# Side-chain swaps in a nanobody against a glutamine amidotransferase domain

A leucine at the end of a helix marks this site, with a proline-bearing loop and several basic side chains around it. The target is a glutamine amidotransferase domain-containing protein from Hypocreales, and the binder is a nanobody (VHH). Every structure and binding outcome here is computed, and none comes from measurement.

Target sequence: MANNKFRLAVLECDVPFPGVVELRGSYGDMFRDLLAEGMRGLPGADAQTELVVTKWDVVSAHVYPVFEDFDGLMISGSKHTAFENKPWIVALIDYLSDFFKNSRKPVVGICFGHQIIARTLGGRVEVSPGGWENSVTRIDLNATGQQFFGVPSIHMHQTHRDAVTVLPPGVDSIGGSARCGVHGMYRPGRILSFQGHPEFDEETMTLILKGRYSIGVFSEDMYRDGMSRVAWPHCGKMLATKVCGFLLDAKRAAS

Starting nanobody: QVQLVESGGGSVQAGGSLRLSCAASGSIPSNGTMGWFRQAPGKEREGVAALFKLLDETYYANSVKGRFTVSLDNAKNTVYLQMNSLKPEDTALYYCAAPAIPGSNPLLPSNYDYWGQGTQVTVSA

A model of the two together, with the target as the first chain:
């Protein structure tokens, strides 16, 4: 059986919160599950694409894939701060600069990964003037986002304090929320990113909210606000299918 | 701590072509935008073309679109300006500059940190 195959390299920029790890595994495992489901939402033979995921710990192990060994790159979220200059963050930026310069393959960035892509391309990441966003929030799509997603707005789980505040050259914003003006970036065939987490669901976000509240990271008001929206419908499945389509289209254009 | 050296200027008749080069040395950020500018006698310095290196994104002044092409040789760290169908109005001292302030208009001279000394282009009628 000759099935279409897509090799996805996931740069893991953190280990998820302990309760989430027990439930869902690593970020690479969550992306594998999300995008495998997303592939099944595609039309025709694309729905049967075999997703092959490799995982690369860029924080502790400092290991990176060679460009020839994957069809697309995906960069995970992290509790670390994307605008700091820790050695592993600088190395990640150096790797991505080389990737943009010497490869035409697509990259997807999630939360921290969205911010690192922006920083690598010359944008600015800083503590968001709008403050934290937690749990399901509405994102109003601009013309670019509406053209790509086919809807006027999306809902996504959030847990971020930092934001892209200056868009880098060469990408379009997809739109924003009341608290965050750049909720994703798009360049056809090359870049798709989200500030939010399509891989999170109600159970995952509940564990994060409770855990961060219990250790004093979130105030009671932040916890209650997050819990009030944690069960809202969200667009994770539709977004997963759009990510898969983006990746497959990019691979076909490169061949 | 950036040095930019232009070359390739000269005299040419209207309709002719020239290729300018800008060799860069020093610490230009890999995500930097490089620009070409020109200044004719008695006029303000104006943007001509610019290139965002990481994504090969190009920008052109309306007066040169379709006639000029900016490109990059990564191996030589050199940006080129291919100028075709030259007109007497293109006569100017041509400068390269790098990097542009992130998120700024790459065709505005005020948005650039480092400048070359310029190379003269003269187009006779």
């Amino acid at each position: 059986m000759a099935n279409n195959k897509f090799r996805l390299a996931v740069l893991e920029c953190d280990v998820p919160f302990p309760g989430v790890v027990e439930l869902r595994g690593s970020y690479g495992d969550m992306f594998r599950d999300l995008l495998a489901e997303g592939m099944r939402g595609l039309p025709g033979a694309d729905a049967q694409t075999e997703l092959v995921v490799t995982k690369w710990d860029v924080v502790s192990a400092h290991v990176y894939p060679v460009f020839e060994d994957f069809d697309g790159l995906m960069i995970s979220g992290s509790k670390h701060t994307a605008f700091e200059n820790k050695p592993w963050i600088v190395a990640l930026i150096d790797y991505l600069s080389d990737f943009f310069k010497n490869s035409r393959k697509p990259v997807v960035g999630i939360c921290f990964g969205h911010q690192i892509i922006a920083r690598t391309l010359g944008g600015r990441v800083e503590v968001s003037p709008g403050g934290w966003e937690n749990s399901v929030t509405r994102i109003d799509l601009n013309a670019t986002g509406q053209q790509f997603f086919g809807v006027p707005s999306i809902h996504m789980h959030q847990t971020h304090r930092d934001a892209v505040t200056v868009l880098p050259p060469g990408v379009d914003s997809i739109g924003g929320s009341a608290r965050c003006g750049v909720h994703g970036m798009y360049r056809p065939g090359r870049i798709l990113s989200f500030q939010g987490h399509p891989e999170f669901d109600e159970e995952t976000m509940t564990l994060i909210l409770k855990g961060r509240y219990s250790i004093g990271v979130f105030s009671e008001d932040m916890y209650r606000d997050g819990m009030s929206r944690v069960a809202w419908p969200h667009c994770g499945k539709m977004l997963a299918t759009k990510v898969c389509g983006f990746l497959l289209d990019a691979k076909r254009a490169a061949s | 701590q950036v040095q930019l050296v232009e070359s390739g200027g000269g005299s040419v008749q209207a309709g002719g072509s020239l290729r300018l080069s800008c060799a860069a040395s020093g610490s230009i950020p890999s995500n930097g935008t490089m620009g070409w500018f020109r200044q004719a006698p008695g006029k303000e310095r104006e943007g001509v073309a610019a290139l965002f290196k990481l994504l090969d994104e190009t920008y052109y002044a309306n007066s040169v679109k379709g006639r000029f092409t900016v490109s990059l040789d990564n191996a030589k760290n050199t940006v080129y300006l291919q100028m075709n169908s030259l007109k007497p109005e293109d006569t100017a001292l041509y400068y390269c500059a790098a990097p542009a302030i992130p998120g700024s208009n790459p065709l505005l001279p005020s948005n650039y940190d480092y400048w070359g000394q310029g190379t003269q282009v003269t187009v006779s009628a």

Numbering is sequential along each chain and follows no antibody scheme. At the start, the nanobody's Asn31 (CDR1) and Phe52, Leu54 and Leu55 (CDR2) surround the target's Leu121. Its Asp56 and Glu57 form salt bridges with the target's Arg104 and Arg187, respectively. Each step makes one swap in the template, the best design so far, and is compared with it.

## Step 1: N31G

The binder's Asn31 hydrogen-bonds to the backbone of target Thr120 and rests against Leu121 and Gly122. With glycine here, predicted affinity decreases. The variant has no reliable pose, plausibly because the amide that anchors CDR1 is gone.

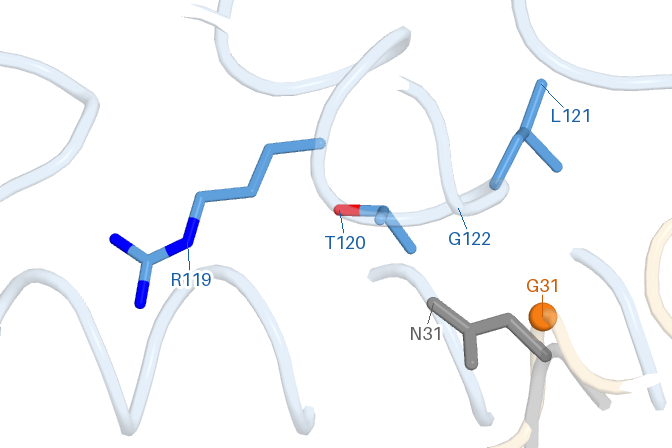
N31G laid onto the earlier pose near Thr120, Leu121 and Gly122, with the old side chain gray, the new one orange and target residues blue. In every panel, a dashed line is a polar contact in that particular model; some don't hold up in repeat predictions, and the text doesn't count them.

## Step 2: N31R

Arginine takes the place of the same asparagine at the target's helix end. The calculation disfavors it, and Asn31 stays. The complex cannot be modelled with confidence. Arginine can donate hydrogen bonds, but it is probably too long to reproduce the close backbone contact.

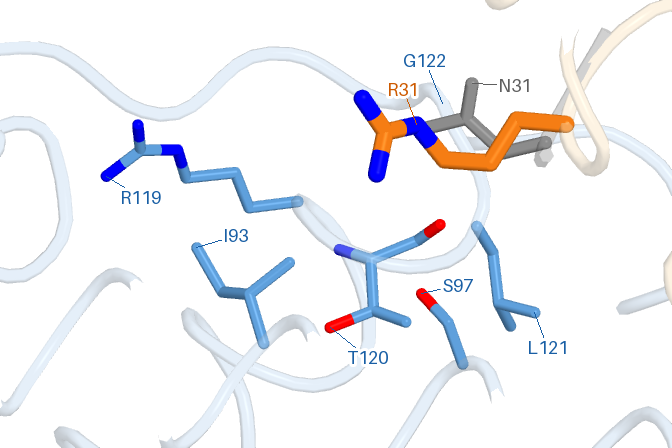
N31R with target Ser97, Arg119, Thr120, Leu121 and Gly122.

## Step 3: S30D

Next door in CDR1, Ser30 only grazes the target's Lys101. Aspartate is predicted to bind more tightly, and S30D enters the template. Asp30 lies against the lysine and forms a salt bridge with it, so the gain likely comes from pairing a charge that serine cannot.

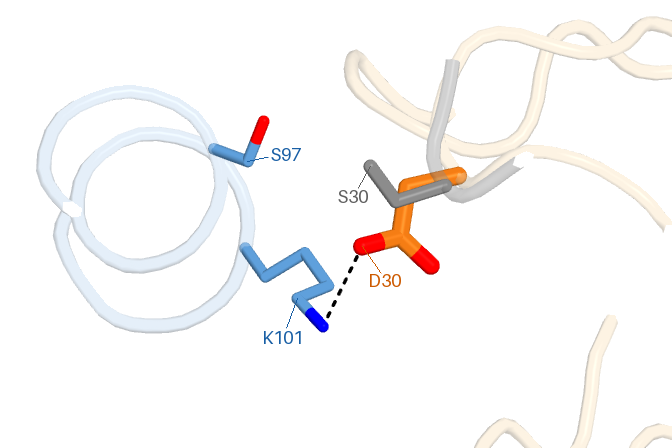
S30D with target Ser97 and Lys101.

## Step 4: L55F

The binder's Leu55 nestles among target Phe100, Leu121, Gly170, Arg187 and Ile191. Phenylalanine in its place ranks far lower. No dependable pose emerges, which suggests that a flat, rigid ring fits poorly where the branched leucine sits.

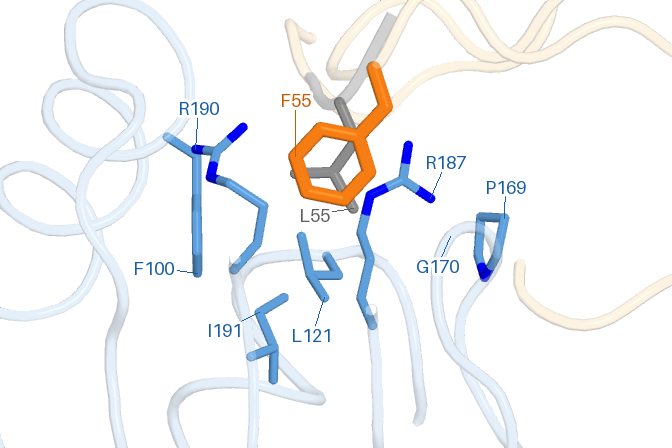
L55F with target Phe100, Leu121, Gly170, Arg187 and Ile191.

## Step 5: F52Y

Phe52 of CDR2 lies against the target's Leu121 and Pro169, and tyrosine adds a hydroxyl to its ring. Predicted affinity decreases sharply, so the template keeps phenylalanine. The variant's placement is uncertain, and the contacts do not explain so large an effect.

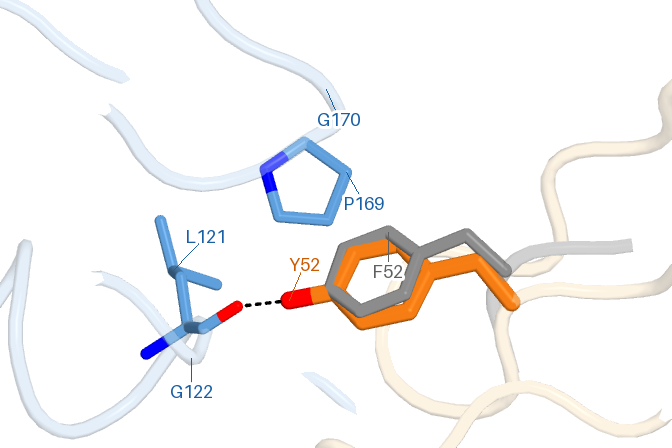
F52Y with target Leu121, Gly122, Pro169 and Gly170.

## Step 6: F52M

Methionine replaces the same ring between target Leu121 and Pro169. This variant is predicted to bind more weakly and is set aside. It too lacks a trustworthy pose. A flexible chain may be a poor substitute for an aromatic face, which stacks well on proline.

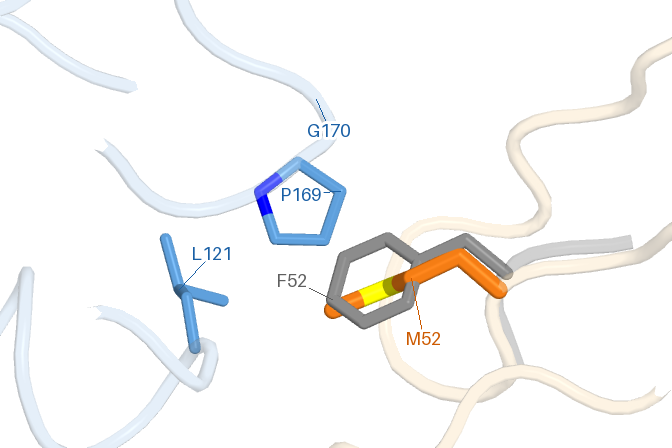
F52M with target Leu121, Pro169 and Gly170.

## Step 7: L55W

Tryptophan goes into Leu55's niche beside target Phe100, Leu121 and Ile191. The calculation strongly disfavors the swap and finds no convincing arrangement. Both aromatics tried here fare badly, so the space probably limits size and shape, however hydrophobic the side chain.

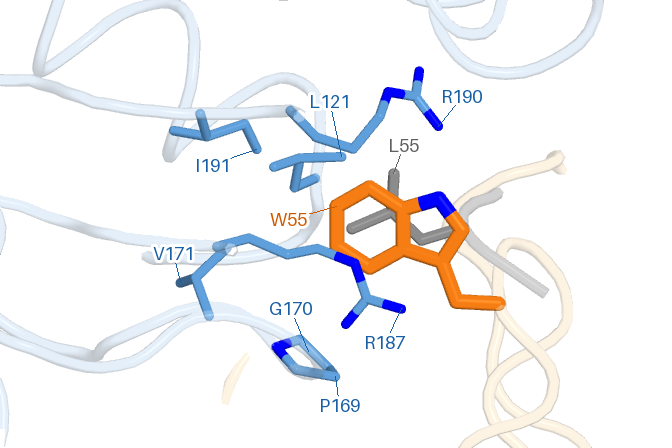
L55W with target Leu121, Pro169, Gly170, Arg187 and Ile191.

## Step 8: N31Y

Tyrosine replaces Asn31, the binder's link to the backbone of target Thr120. It is expected to reduce affinity greatly, and the asparagine remains. Again the pose is unresolved. Glycine, arginine and tyrosine all rank below asparagine, suggesting that a compact hydrogen-bonding group matters here.

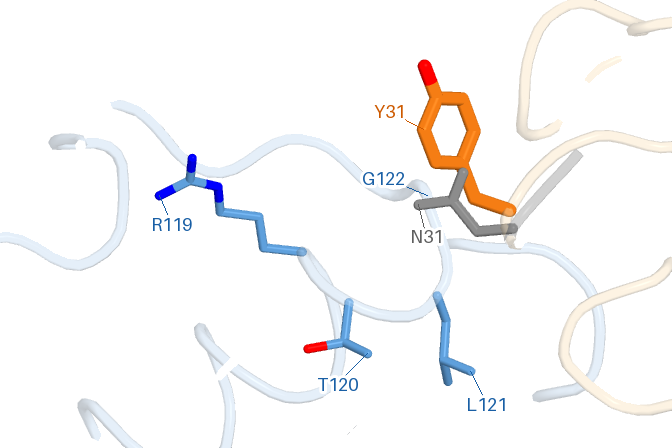
N31Y laid onto the earlier pose near target Arg119, Thr120, Leu121 and Gly122.

## Step 9: L54I

Leu54 in CDR2 touches the target's Ser97, Phe100, Lys101, Thr120 and Leu121. Its isomer isoleucine ranks higher and is carried forward. Ile54 keeps Ser97, Phe100 and Leu121 but lets go of Lys101 and Thr120 in this model. Branching nearer the backbone may fit the helices better or steady the loop, though the contacts alone do not account for the gain.

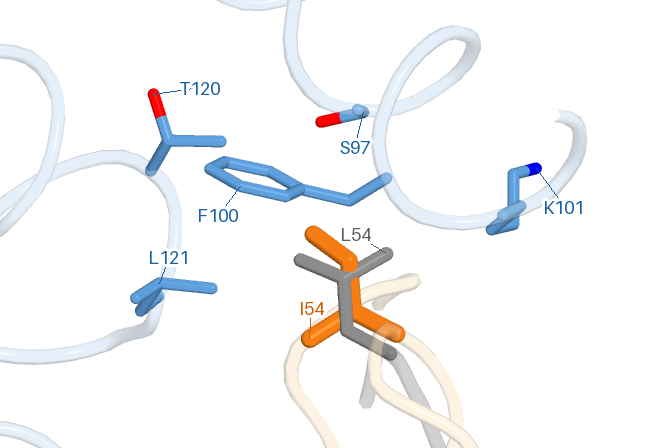
L54I with target Ser97, Phe100, Lys101, Thr120 and Leu121.

## Step 10: D30E

In the current template, Asp30 leans on target Ser97 and Lys101 and forms a salt bridge with the lysine. Lengthening it to glutamate is disfavored, so aspartate stays. Glu30 retains the salt bridge but loses the packing. The shorter acid seems to supply both charge and a close fit.

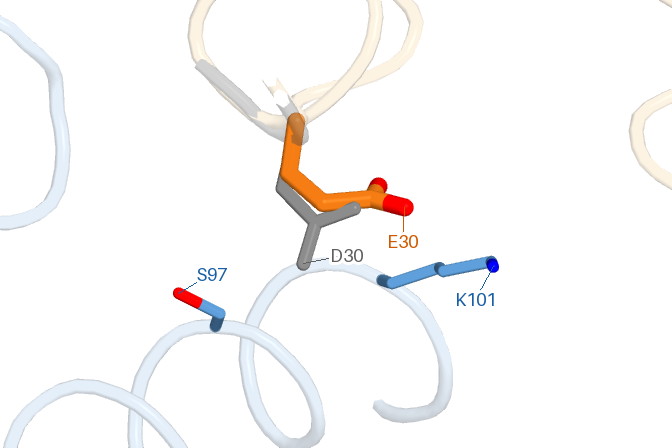
D30E with target Ser97 and Lys101.

## Step 11: A100T

The binder's Ala100, in CDR3, has no consistent contact with the target. With threonine, predicted affinity increases, and the swap joins the template. Thr100 makes no lasting contact either, but other residues engage. The binder's Tyr59 hydrogen-bonds to the backbone of target Gly170, while its Pro102 meets Pro169 and its Ser104 meets Leu167. Threonine probably acts indirectly, by shaping CDR3 or shifting how the nanobody sits.

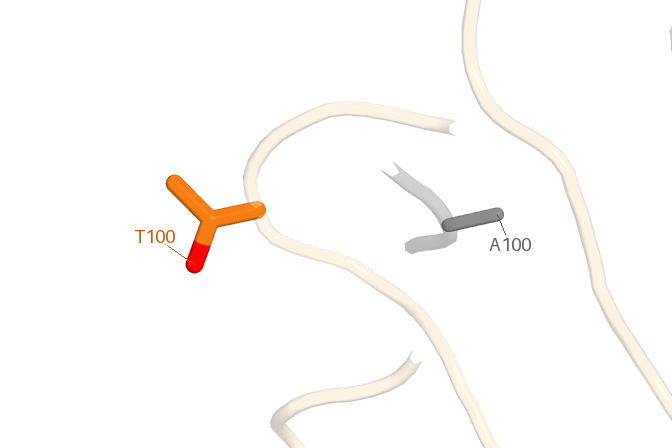
A100T, with the old binder laid onto the new pose and no target residue near enough to draw.

## Step 12: E57D

Glu57 of CDR2 forms a salt bridge with the target's Arg187. The shorter aspartate is favored by the calculation and is kept. Asp57 makes the same bridge, so the contacts show no clear cause. A less flexible side chain may give up less freedom on pairing.

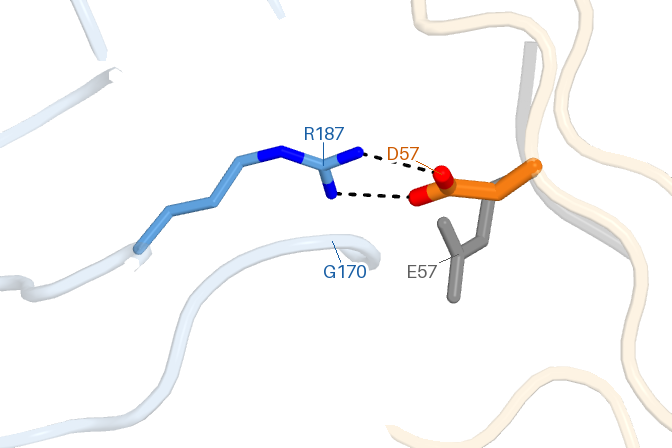
E57D with target Gly170 and Arg187.

## Step 13: Y59L

The binder's Tyr59 reaches the backbone of target Gly170 with a hydrogen bond. Leucine here is predicted to bind much more weakly and is not adopted. Leu59 has no stable hold on the target. In CDR3, Pro102 and Pro106 also lose target Pro169, and Ser104 loses Leu167. The tyrosine appears to support a wider patch than it touches.

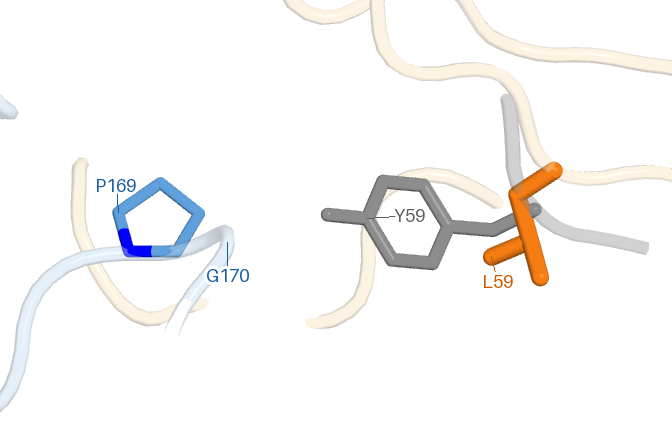
Y59L with target Pro169 and Gly170.

## Step 14: Y59G

Glycine removes the whole side chain that links Tyr59 to target Gly170. The variant ranks far lower, leaving tyrosine in place. Gly59 makes no persistent contact, and the binder's Ser104 and Pro106 again part from target Leu167 and Pro169. Together with leucine, this points to a need for tyrosine's ring, its hydroxyl or both.

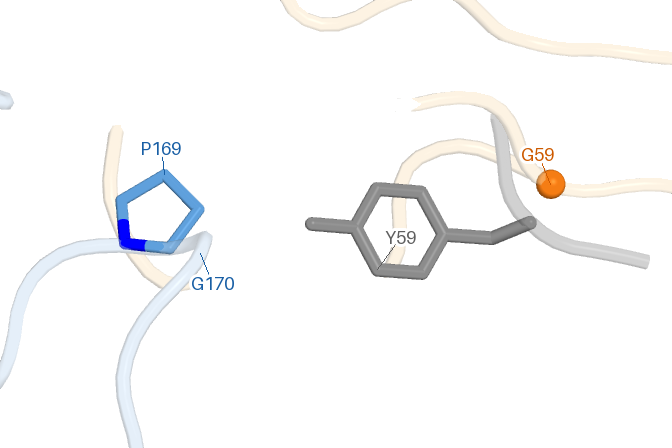
Y59G with target Pro169 and Gly170.

## Step 15: G103D

Gly103 in CDR3 brushes the target's Leu167, Pro168 and Pro169. Aspartate is expected to reduce affinity, so glycine stays. Asp103 only skims Pro169, and the binder's Pro106 loses its contact with that proline. A charge gains little beside this nonpolar stretch, and the loop may need glycine's flexibility.

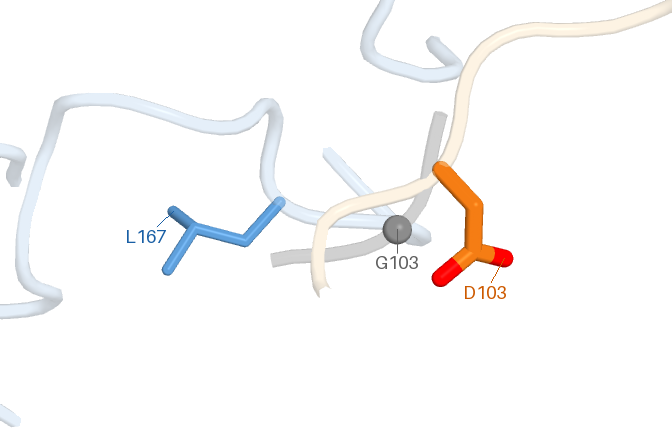
G103D with target Leu167.

## Step 16: F52Y

Tyrosine again replaces Phe52, which still lies against target Leu121 and Pro169, in a template that has gained L54I/E57D/A100T since step 5. This time the variant is predicted to bind more tightly and becomes the template. Tyr52 stays against Pro169 and hydrogen-bonds to the backbones of Leu121 and Pro169, although the binder's Pro106 loses its contact. The intervening swaps may position the ring so that its hydroxyl finds partners, but none can be singled out.

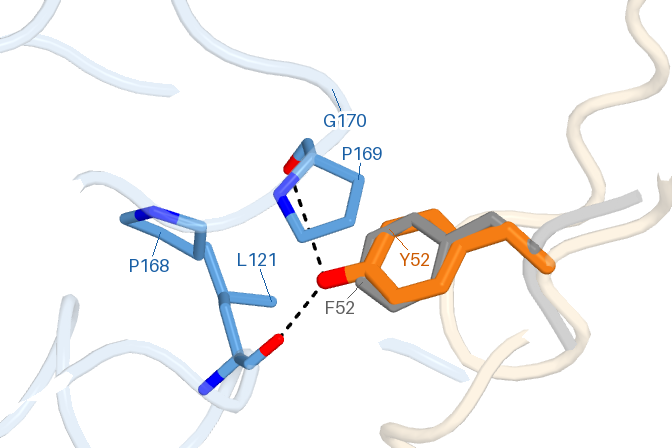
F52Y with target Leu121, Pro168, Pro169 and Gly170.

## Step 17: D57Y

Tyrosine replaces Asp57, the binder's salt-bridge partner for target Arg187. Predicted affinity decreases steeply, and aspartate is retained. No pose can be assigned with confidence. Losing the negative charge beside the arginine is a likely cause, and the added bulk may contribute.

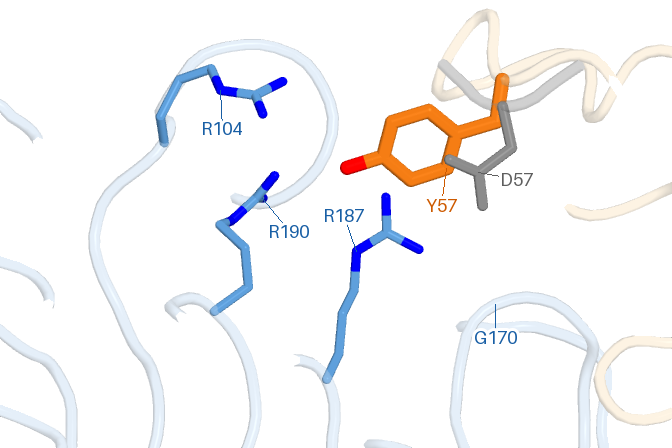
D57Y laid onto the earlier pose near target Arg104, Gly170, Arg187 and Arg190.

## The resulting design: S30D/F52Y/L54I/E57D/A100T

The best design is the template from step 16, which ranks far higher than the starting nanobody and has a confidently predicted interface.

Final nanobody: QVQLVESGGGSVQAGGSLRLSCAASGSIPDNGTMGWFRQAPGKEREGVAALYKILDDTYYANSVKGRFTVSLDNAKNTVYLQMNSLKPEDTALYYCAAPTIPGSNPLLPSNYDYWGQGTQVTVSA

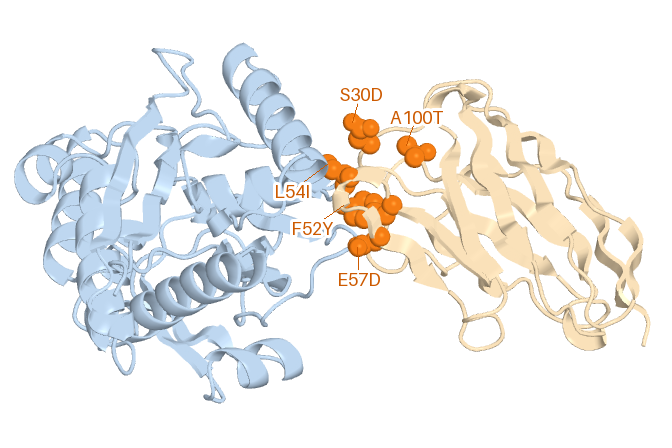
The whole final complex, with the target pale blue, the binder pale orange and side chains that differ from the start as orange spheres.

## What this target wants from a binder

The predictions favor a close fit around the target's Leu121. Branched aliphatic side chains suit the patch it forms with Phe100, with isoleucine at binder position 54 and leucine at 55. Backbone groups nearby call for well-placed polar partners: the binder's Asn31 for Thr120, and its Tyr52 for Leu121 and Pro169. Tyrosine at 52 is favored only in the later template, so a swap can merit another try once its surroundings change.

On the flanks, the predictions favor short acids. The binder's Asp30 pairs with target Lys101 and its Asp57 with Arg187, and each ranks above glutamate.

CDR3 extends the interface, with Ile101 on target Arg124, Pro102 on Gly122 and Pro169, and Ser104 on Leu167. The binder's Thr100 seems to help indirectly. Its Tyr59 is also worth keeping, although the bond to Gly170 is not among the final model's contacts.

The calculation disfavors aromatics at binder position 55, methionine at 52, tyrosine at 57, aspartate at 103, and every replacement tried for Asn31 or Tyr59.